Mutations in an antibody Fv modelled against a phage tail collar domain

The target was the Phage Tail Collar Domain from Chitinophaga: MPFGIPPGAVMAFSGKIADPDADGPADFETLIETYGWMVCDGRQLYAEDYPLLYQVIGPQYNKGLEPEGVFRLPDYRGYILCMTDMNSGNDPEAKARQRANGRPGSDVGTIQQPVGLAALRNGITTHPGNVYVYYIIKFI

Starting Fv (heavy chain H: and light chain L:, each numbered sequentially; target residues are unprefixed): VH: EVQLVESGGGLVQPGGSLRLSCAASGFLSVIPRISWVRQAPGKGLEWVATILIEDGSIYYLDSVKGRFTISRDSSKNTLYLQMNSLRAEDTAVYYCAPFAPGLRGYWGQGTLVTVSS VL: DIQMTQSPSSLSASVGDRVTITCKASQNISKSLAWYQQKPGKAPKTLIYLASNLQTGVPSRFSGSGSGTDFTLTISSLQPEDFATYFCLQRYSYPWTFGQGTKVEIK

Folding the sequences together gives this model.
């Protein structure tokens, strides 16, 4: 589909996803896979099964012990997604961070550890009101 | 999740032909590999053929090469298995199955092919 | 062709038992092994892929391990719905081949 959402695009999804840890029959049907989307949960895939997605994201989310021909989805569970600086200078700490692969910088996939001050010491979380969703990735 | 449904089975004499259908509940294109797998009554599973949907490559079990042909009707979101020169040993329940682990998909219930005089 | 040998061919167990099924490949297949569950009169369903990865929606009492030639499916605490036949499949090379199956029965 020449004007569709490209593989590798990530979107917030507010619908229900079957709990992968639930015992017995699932209470929900996961419709997103029927439309070419998966939860960003770090699962392993065969590259030969998902050549378009692999061409876009490659092995950059691998943990280092994956067999040849295998790659991982990003694992975005519990994270807030931020855009890379792209040398704009808008993020003054961009060059100081370390990427998942150990190189300097803040490329796609870089994790920033939480930074808290007095609020964390007092056991009180200070953040804007927020709503929890799933992050899903287009695979075709 | 992706659902596949088989149809077209039946009783046929040796040397006869049948065409099995495999229809997808969503877009066929989200399933990168679709395979036909068969199970003779009371026996185990046997892989028959695989199509790679994106590039159209097809692989067959040696014993069915030249007799079975996979084809696709993209306008109807359906895959076919044309079975010619059928033999008694082809008697089985035939499943079309998505081989895309990581997707939450289900095999269909299968379609029975019986080859006998 | 790669031969897949399952052990045992059948076993009897009680609800709550730990069940172990093994699958041995005739040559190195890396981690290109999947486990399937089939109940009588039903189509198979995927449990495990890439030897150890739990398919989405499969209960966590199922686990897989192994690499190379020796693979194991484990059910940590057998439930009534787990009485079924289990198959391994290699997809390392064509032709893809299944093990002969292991029937798990109520004791």
């Amino acid at each position: 589909m020449p004007f569709g959402i490209p593989p590798g695009a990530v979107m917030a999804f507010s619908g229900k996803i079957a709990d992968p840890d639930a015992d017995g029959p699932a209470d929900f049907e996961t419709l997103i896979e029927t439309y070419g989307w998966m939860v960003c949960d770090g699962r392993q895939l065969y590259a030969e099964d998902y050549p378009l997605l692999y061409q876009v994201i490659g092995p950059q989310y691998n943990k280092g012990l994956e067999p040849e021909g295998v790659f991982r989805l990003p694992d975005y569970r519990g994270y807030i997604l931020c855009m890379t600086d792209m040398n704009s200078g808008n993020d003054p700490e961009a060059k100081a961070r370390q990427r998942a692969n150990g190189r300097p910088g803040s490329d796609v996939g870089t994790i920033q550890q939480p930074v808290g001050l007095a609020a964390l010491r007092n056991g009180i979380t200070t953040h804007p009101g927020n709503v929890y969703v799933y992050y899903i990735i287009k695979f075709i | 999740e992706v659902q596949l449904v088989e149809s077209g089975g039946g009783l046929v004499q040796p040397g006869g032909s049948l065409r099995l259908s495999c229809a997808a509940s969503g877009f066929l294109s989200v399933i990168p590999r679709i395979s036909w797998v068969r199970q003779a009554p009371g026996k185990g599973l046997e892989w028959v053929a695989t199509i790679l949907i994106e590039d159209g490559s097809i692989y067959y079990l040696d014993s069915v090469k030249g007799r079975f042909t996979i084809s696709r009707d993209s306008s109807k979101n359906t895959l076919y298995l044309q079975m010619n020169s059928l033999r008694a040993e082809d008697t089985a329940v035939y499943y079309c199955a998505p081989f895309a682990p990581g997707l939450r998909g289900y095999w269909g219930q299968g379609t029975l092919v019986t080859v006998s005089s | 062709d790669i031969q897949m040998t399952q052990s045992p061919s059948s076993l009897s167990a009680s609800v709550g038992d730990r069940v172990t099924i093994t699958c041995k490949a005739s040559q190195n297949i890396s981690k290109s092994l999947a486990w399937y569950q089939q109940k009588p009169g039903k189509a198979p369903k995927t449990l495990i892929y890439l030897a150890s990865n739990l398919q989405t929606g499969v209960p966590s009492r199922f686990s897989g391990s192994g690499s190379g030639t020796d693979f194991t499916l484990t059910i940590s605490s057998l439930q009534p719905e787990d009485f079924a036949t289990y198959f391994c499949l290699q997809r390392y090379s064509y032709p893809w081949t299944f093990g002969q199956g292991t029937k798990v029965e109520i004791k």

Nothing was measured in a laboratory; all structures and effects on binding were computational predictions.

The first candidate changed L: tyrosine 49 to glutamine, at a framework position that hydrogen-bonded to the Gln44 backbone. Predicted affinity fell, and the starting design remained the reference. No reliable pose emerged; the shorter glutamine may have been unable to reach that backbone.

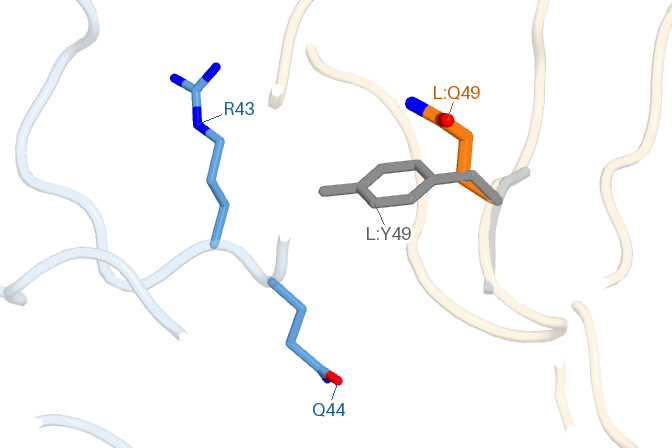
L: tyrosine 49 to glutamine overlaid on the reference pose near Arg43 and Gln44, with the old side chain gray, the new one orange and target residues blue. The close-ups each come from a single predicted structure, whose polar contacts are dashed; the text counts only contacts that most of the models share.

In CDR-H3, H: phenylalanine 99 to tyrosine accompanied H: arginine 104 to tryptophan. H:Phe99 had grazed Asp49, and H:Arg104 had made a backbone hydrogen bond to Glu33. The pair left predicted binding about the same and was not kept. H:Tyr99 stayed peripheral, while H:Trp104 packed against Glu33, perhaps offsetting the lost bond.

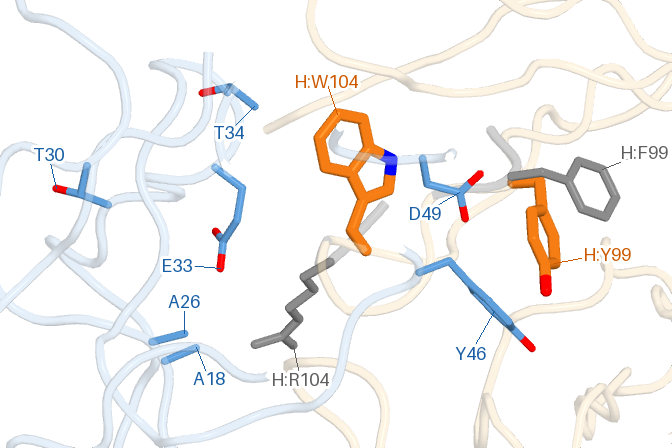
H: phenylalanine 99 to tyrosine and H: arginine 104 to tryptophan, with Glu33, Thr34, Tyr46 and Asp49.

The next candidate combined H: valine 30 to proline with H: proline 32 to lysine in CDR-H1. H:Val30 had rested on Thr34, Phe139 and Ile140, and H:Pro32 on Asp49 and Tyr50. Relative to the reference, the modelled association weakened. The pose was uncertain, but relocating a rigid proline could have reshaped the loop.

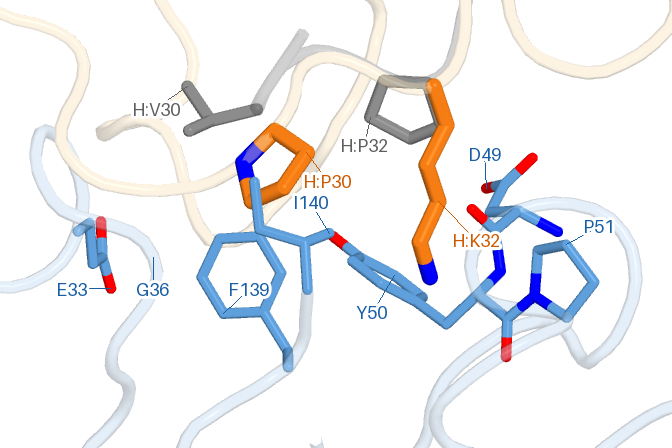
H: valine 30 to proline and H: proline 32 to lysine overlaid on the reference pose near Asp49, Tyr50, Phe139 and Ile140.

H: leucine 52 to phenylalanine and H: glutamate 54 to isoleucine, in CDR-H2, came with L: serine 30 to aspartate and L: tyrosine 94 to arginine. H:Glu54 had brushed Pro51 and Leu52, and L:Ser30 Pro67; the others lacked stable contacts. The set was favorable for predicted binding and became the reference. H:Phe52 packed against Glu48 and H:Ile54 against Leu52 and Ile140, while the light-chain substitutions made only marginal contact. Replacing a charge beside hydrophobic residues plausibly helped, although no mutation was tested alone here.

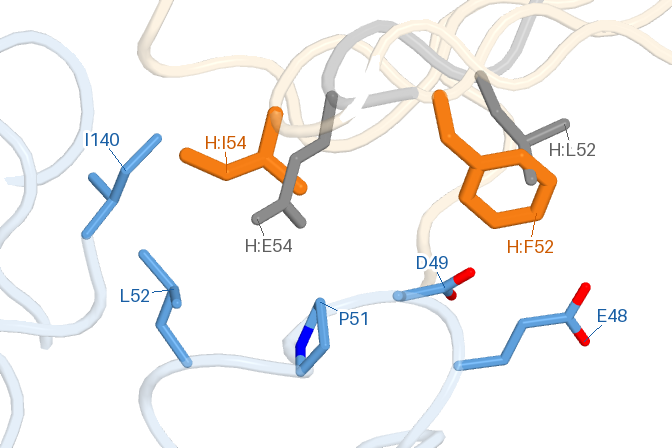
H: leucine 52 to phenylalanine and H: glutamate 54 to isoleucine, with Glu48, Asp49, Pro51, Leu52 and Ile140.

H: aspartate 55 to serine altered a CDR-H2 residue with no persistent target contact. Predicted affinity rose, and the candidate became the reference. H:Ser55 only skimmed Pro51, but H:Phe52 gained packing on Asp49 and H:Ile54 on Tyr50, while some CDR-H3 contacts lapsed. Removing a negative charge may have let the loop settle nearer this acidic surface.

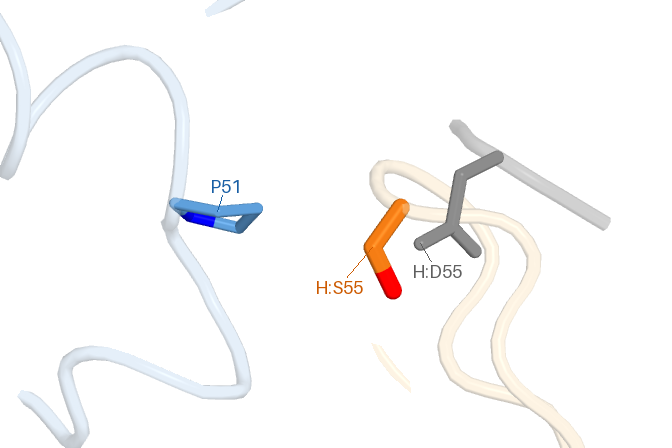
H: aspartate 55 to serine, with Pro51.

L: asparagine 53 to glutamate was paired with L: arginine 91 to tyrosine. L:Asn53 had grazed Gln44, whereas L:Arg91, in CDR-L3, had packed on Tyr46 and formed salt bridges with Glu48 and Asp49. The effect was to weaken predicted binding greatly. No dependable pose was obtained; losing the positive charge opposite those carboxylates was a likely contributor.

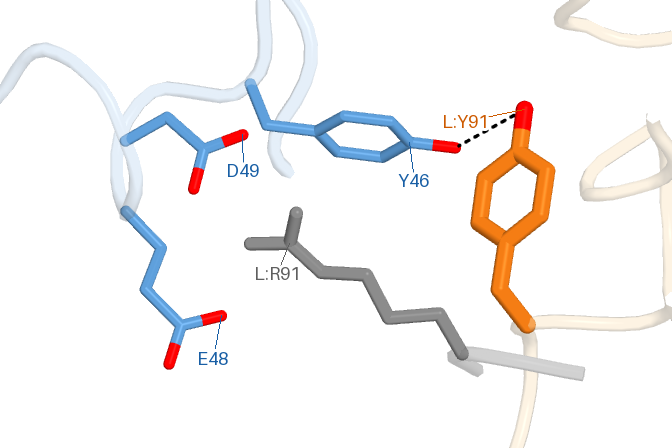
L: arginine 91 to tyrosine, with Tyr46, Glu48 and Asp49.

Another candidate carried H: serine 29 to phenylalanine, H: valine 30 to isoleucine, H: phenylalanine 52 to serine and H: glycine 102 to asparagine. H:Val30 had packed on Thr34 and H:Phe52 on Glu48 and Asp49; H:Ser29 had brushed Ile140, and H:Gly102 Glu33 and Arg43. The modelled association was much weaker than the reference's. Without a trustworthy pose, lost aromatic packing and crowding elsewhere could not be distinguished.

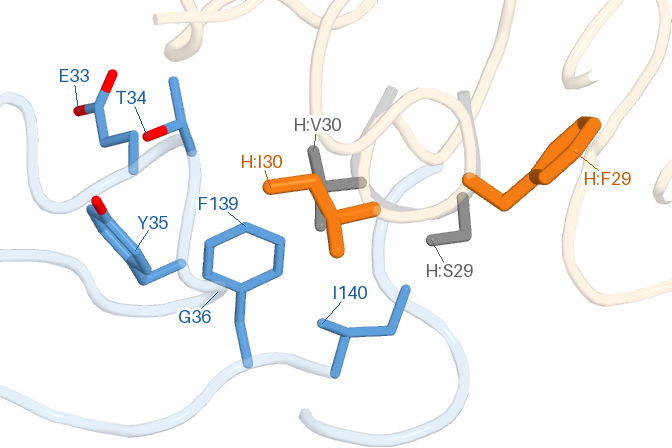
H: serine 29 to phenylalanine and H: valine 30 to isoleucine, with Thr34, Phe139 and Ile140.

H: serine 29 to asparagine changed a residue in slight contact with Ile140. The mutation was roughly neutral for predicted binding and was not retained. H:Asn29 was equally peripheral, suggesting that either small polar residue fitted.

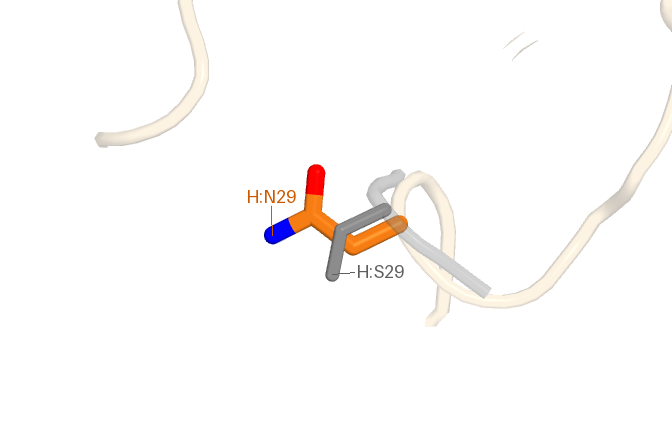
H: serine 29 to asparagine, with no target residue near enough to draw.

H: phenylalanine 27 to leucine replaced a CDR-H1 ring that grazed Thr34. Predicted affinity was essentially flat, and the reference stood. H:Leu27 made no lasting contact, so the ring had probably contributed little.

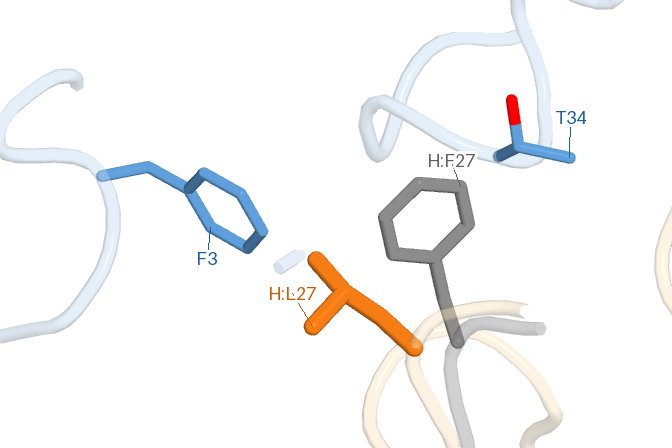
H: phenylalanine 27 to leucine, with Phe3 and Thr34.

H: valine 30 to asparagine, H: proline 101 to tyrosine, H: glycine 102 to arginine and L: aspartate 30 to tryptophan were introduced together. In the reference, H:Val30 lay against Thr34, H:Pro101 against Leu45 and Tyr50, and L:Asp30 against Pro67, while H:Gly102 skimmed Glu33 and Arg43. The set weakened predicted binding sharply. The complex could not be placed reliably; bulky residues may have overfilled the space around CDR-H3.

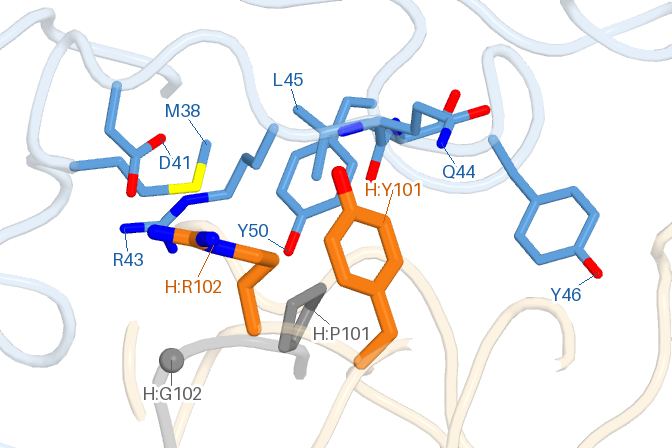
H: proline 101 to tyrosine and H: glycine 102 to arginine overlaid on the reference pose near Arg43, Leu45, Tyr46 and Tyr50.

H: serine 55 to isoleucine enlarged a side chain that just reached Pro51. Relative to the reference, the modelled association weakened greatly. H:Ile55 packed on Pro51, but H:Ile54 lost Tyr50 and Pro51, despite gains in other loops. The branched residue apparently displaced its more useful neighbor.

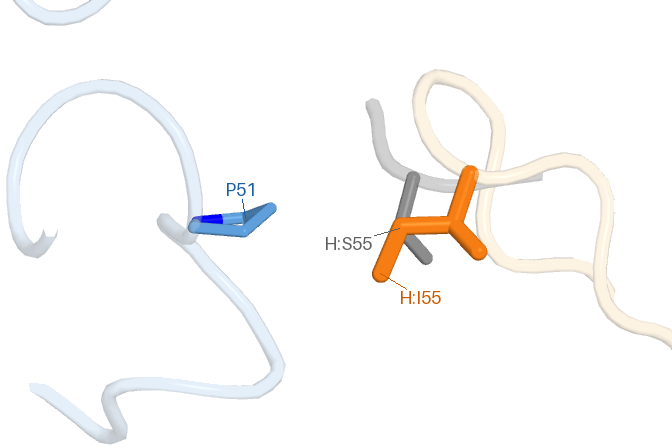
H: serine 55 to isoleucine, with Pro51.

H: phenylalanine 52 to isoleucine removed the ring lying against Glu48 and Asp49. This was strongly unfavorable for predicted binding. H:Ile52 scarcely reached Glu48, and H:Ile54 again lost Tyr50 and Pro51, although H:Arg33 gained a salt bridge to Glu48. The ring probably both supplied contact and positioned the loop.

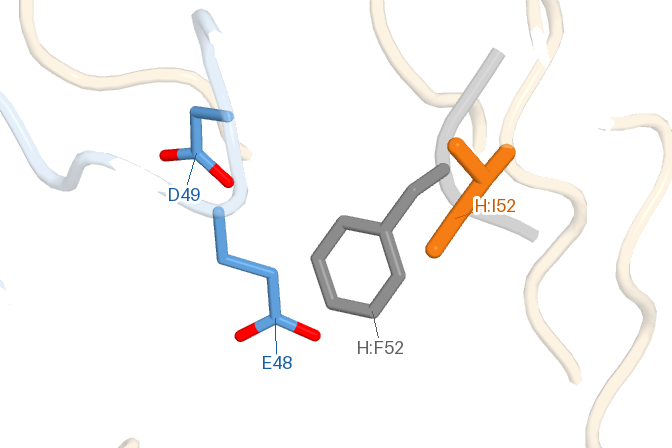
H: phenylalanine 52 to isoleucine, with Glu48 and Asp49.

H: phenylalanine 52 to isoleucine recurred with H: valine 30 to isoleucine, L: aspartate 30 to serine and L: arginine 94 to tyrosine. The old residues had engaged, respectively, Glu48 and Asp49, Thr34, Pro67, and Glu48, the last through a salt bridge. Predicted affinity fell steeply. H:Ile30 added Ile140, but H:Ile52 and L:Tyr94 lacked stable contacts, L:Ser30 only brushed Pro67, and H:Ile54 lost Tyr50 and Ile140. Removing the ring could have sufficed to explain the decline.

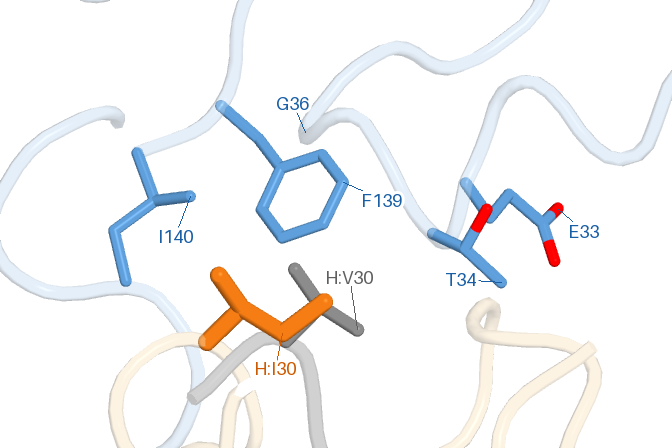
H: valine 30 to isoleucine, with Thr34, Phe139 and Ile140.

H: phenylalanine 52 to isoleucine, at the Glu48 and Asp49 contact, was then paired with L: serine 32 to aspartate, at a CDR-L1 position grazing Tyr46. The pair weakened predicted binding, though less than H:Ile52 alone, and was discarded. H:Ile52 packed on Glu48, while H:Ile54 lost Tyr50 and Ile140. A new hydrogen bond from L:Asp32 to Tyr46 may have partly compensated.

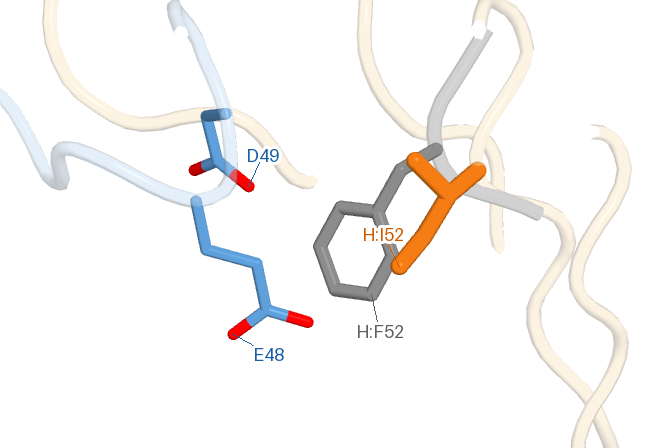
H: phenylalanine 52 to isoleucine, with Glu48 and Asp49.

H: leucine 103 to serine accompanied L: arginine 94 to asparagine. H:Leu103 had packed against Glu33, and L:Arg94 had formed a salt bridge with Glu48. The modelled association weakened relative to the reference. Neither replacement held a steady contact, probably because both were too short, and their effects could not be separated.

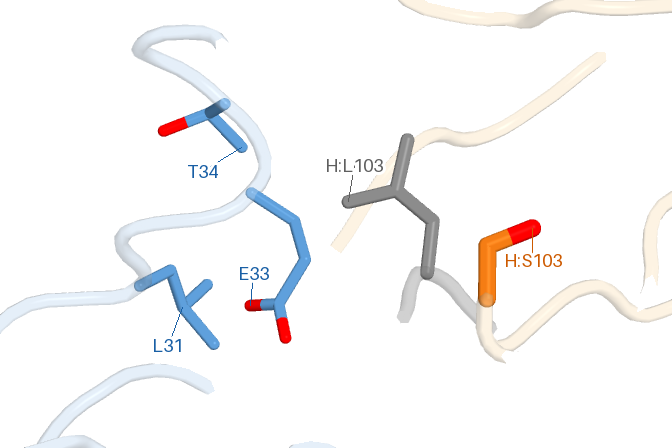
H: leucine 103 to serine, with Leu31, Glu33 and Thr34.

H: arginine 33 to asparagine, in CDR-H1, came with L: serine 52 to aspartate, in CDR-L2. H:Arg33 had only brushed Asp49 in the reference, and L:Ser52 had no stable contact. The pair was favorable for predicted binding and became the reference. H:Asn33 hydrogen-bonded to Asp49, whereas L:Asp52 remained unengaged. A short donor may have fitted better than a long, loosely placed arginine, although neither mutation was tested alone.

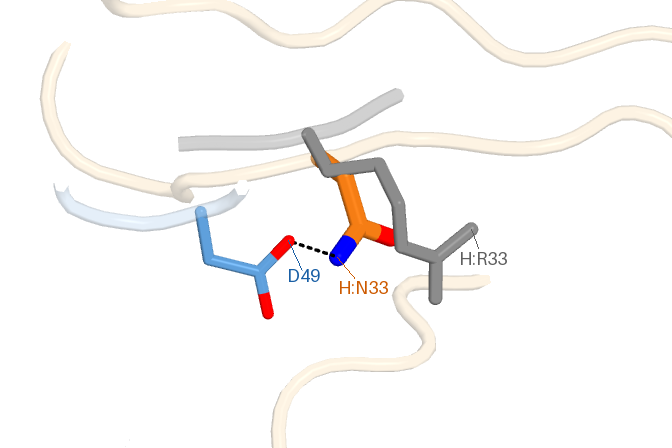
H: arginine 33 to asparagine, with Asp49.

That candidate was the best overall, predicted to bind far better than the starting design, with moderate confidence in its interface. It carried H:Asn33, H:Phe52, H:Ile54, H:Ser55, L:Asp30, L:Asp52 and L:Arg94.

Final sequence: VH: EVQLVESGGGLVQPGGSLRLSCAASGFLSVIPNISWVRQAPGKGLEWVATIFIISGSIYYLDSVKGRFTISRDSSKNTLYLQMNSLRAEDTAVYYCAPFAPGLRGYWGQGTLVTVSS VL: DIQMTQSPSSLSASVGDRVTITCKASQNIDKSLAWYQQKPGKAPKTLIYLADNLQTGVPSRFSGSGSGTDFTLTISSLQPEDFATYFCLQRYSRPWTFGQGTKVEIK

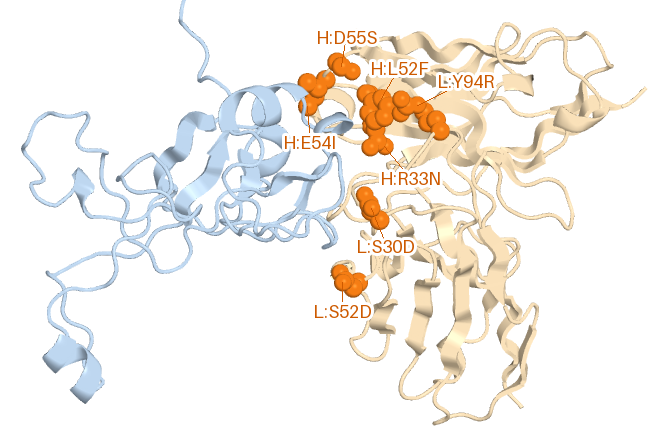
The final complex, with the target pale blue, the binder pale orange and side chains differing from the start as orange spheres.

Overall, the predictions favored a binder centered on the target stretch from Tyr46 to Leu52. Acidic Glu48 and Asp49 were best met by L:Arg94 and L:Arg91, a short hydrogen-bond donor at H:Asn33 and an aromatic ring at H:Phe52. The hydrophobic patch of Tyr50, Pro51, Leu52 and Ile140 suited nonpolar H:Ile54, with small, uncharged H:Ser55 beside it. Compact H:Val30, H:Pro32 and H:Pro101 supplied packing on Thr34, Tyr50 and Tyr46, respectively, and H:Arg104 formed a peripheral salt bridge with Asp21. The predictions disfavored isoleucine in place of H:Phe52, aspartate or isoleucine in place of H:Ser55, and glutamine in place of L:Tyr49. On evidence from combined mutations only, they also argued against removing L:Arg91 or L:Arg94, shortening H:Leu103, or enlarging H:Pro101 and H:Gly102.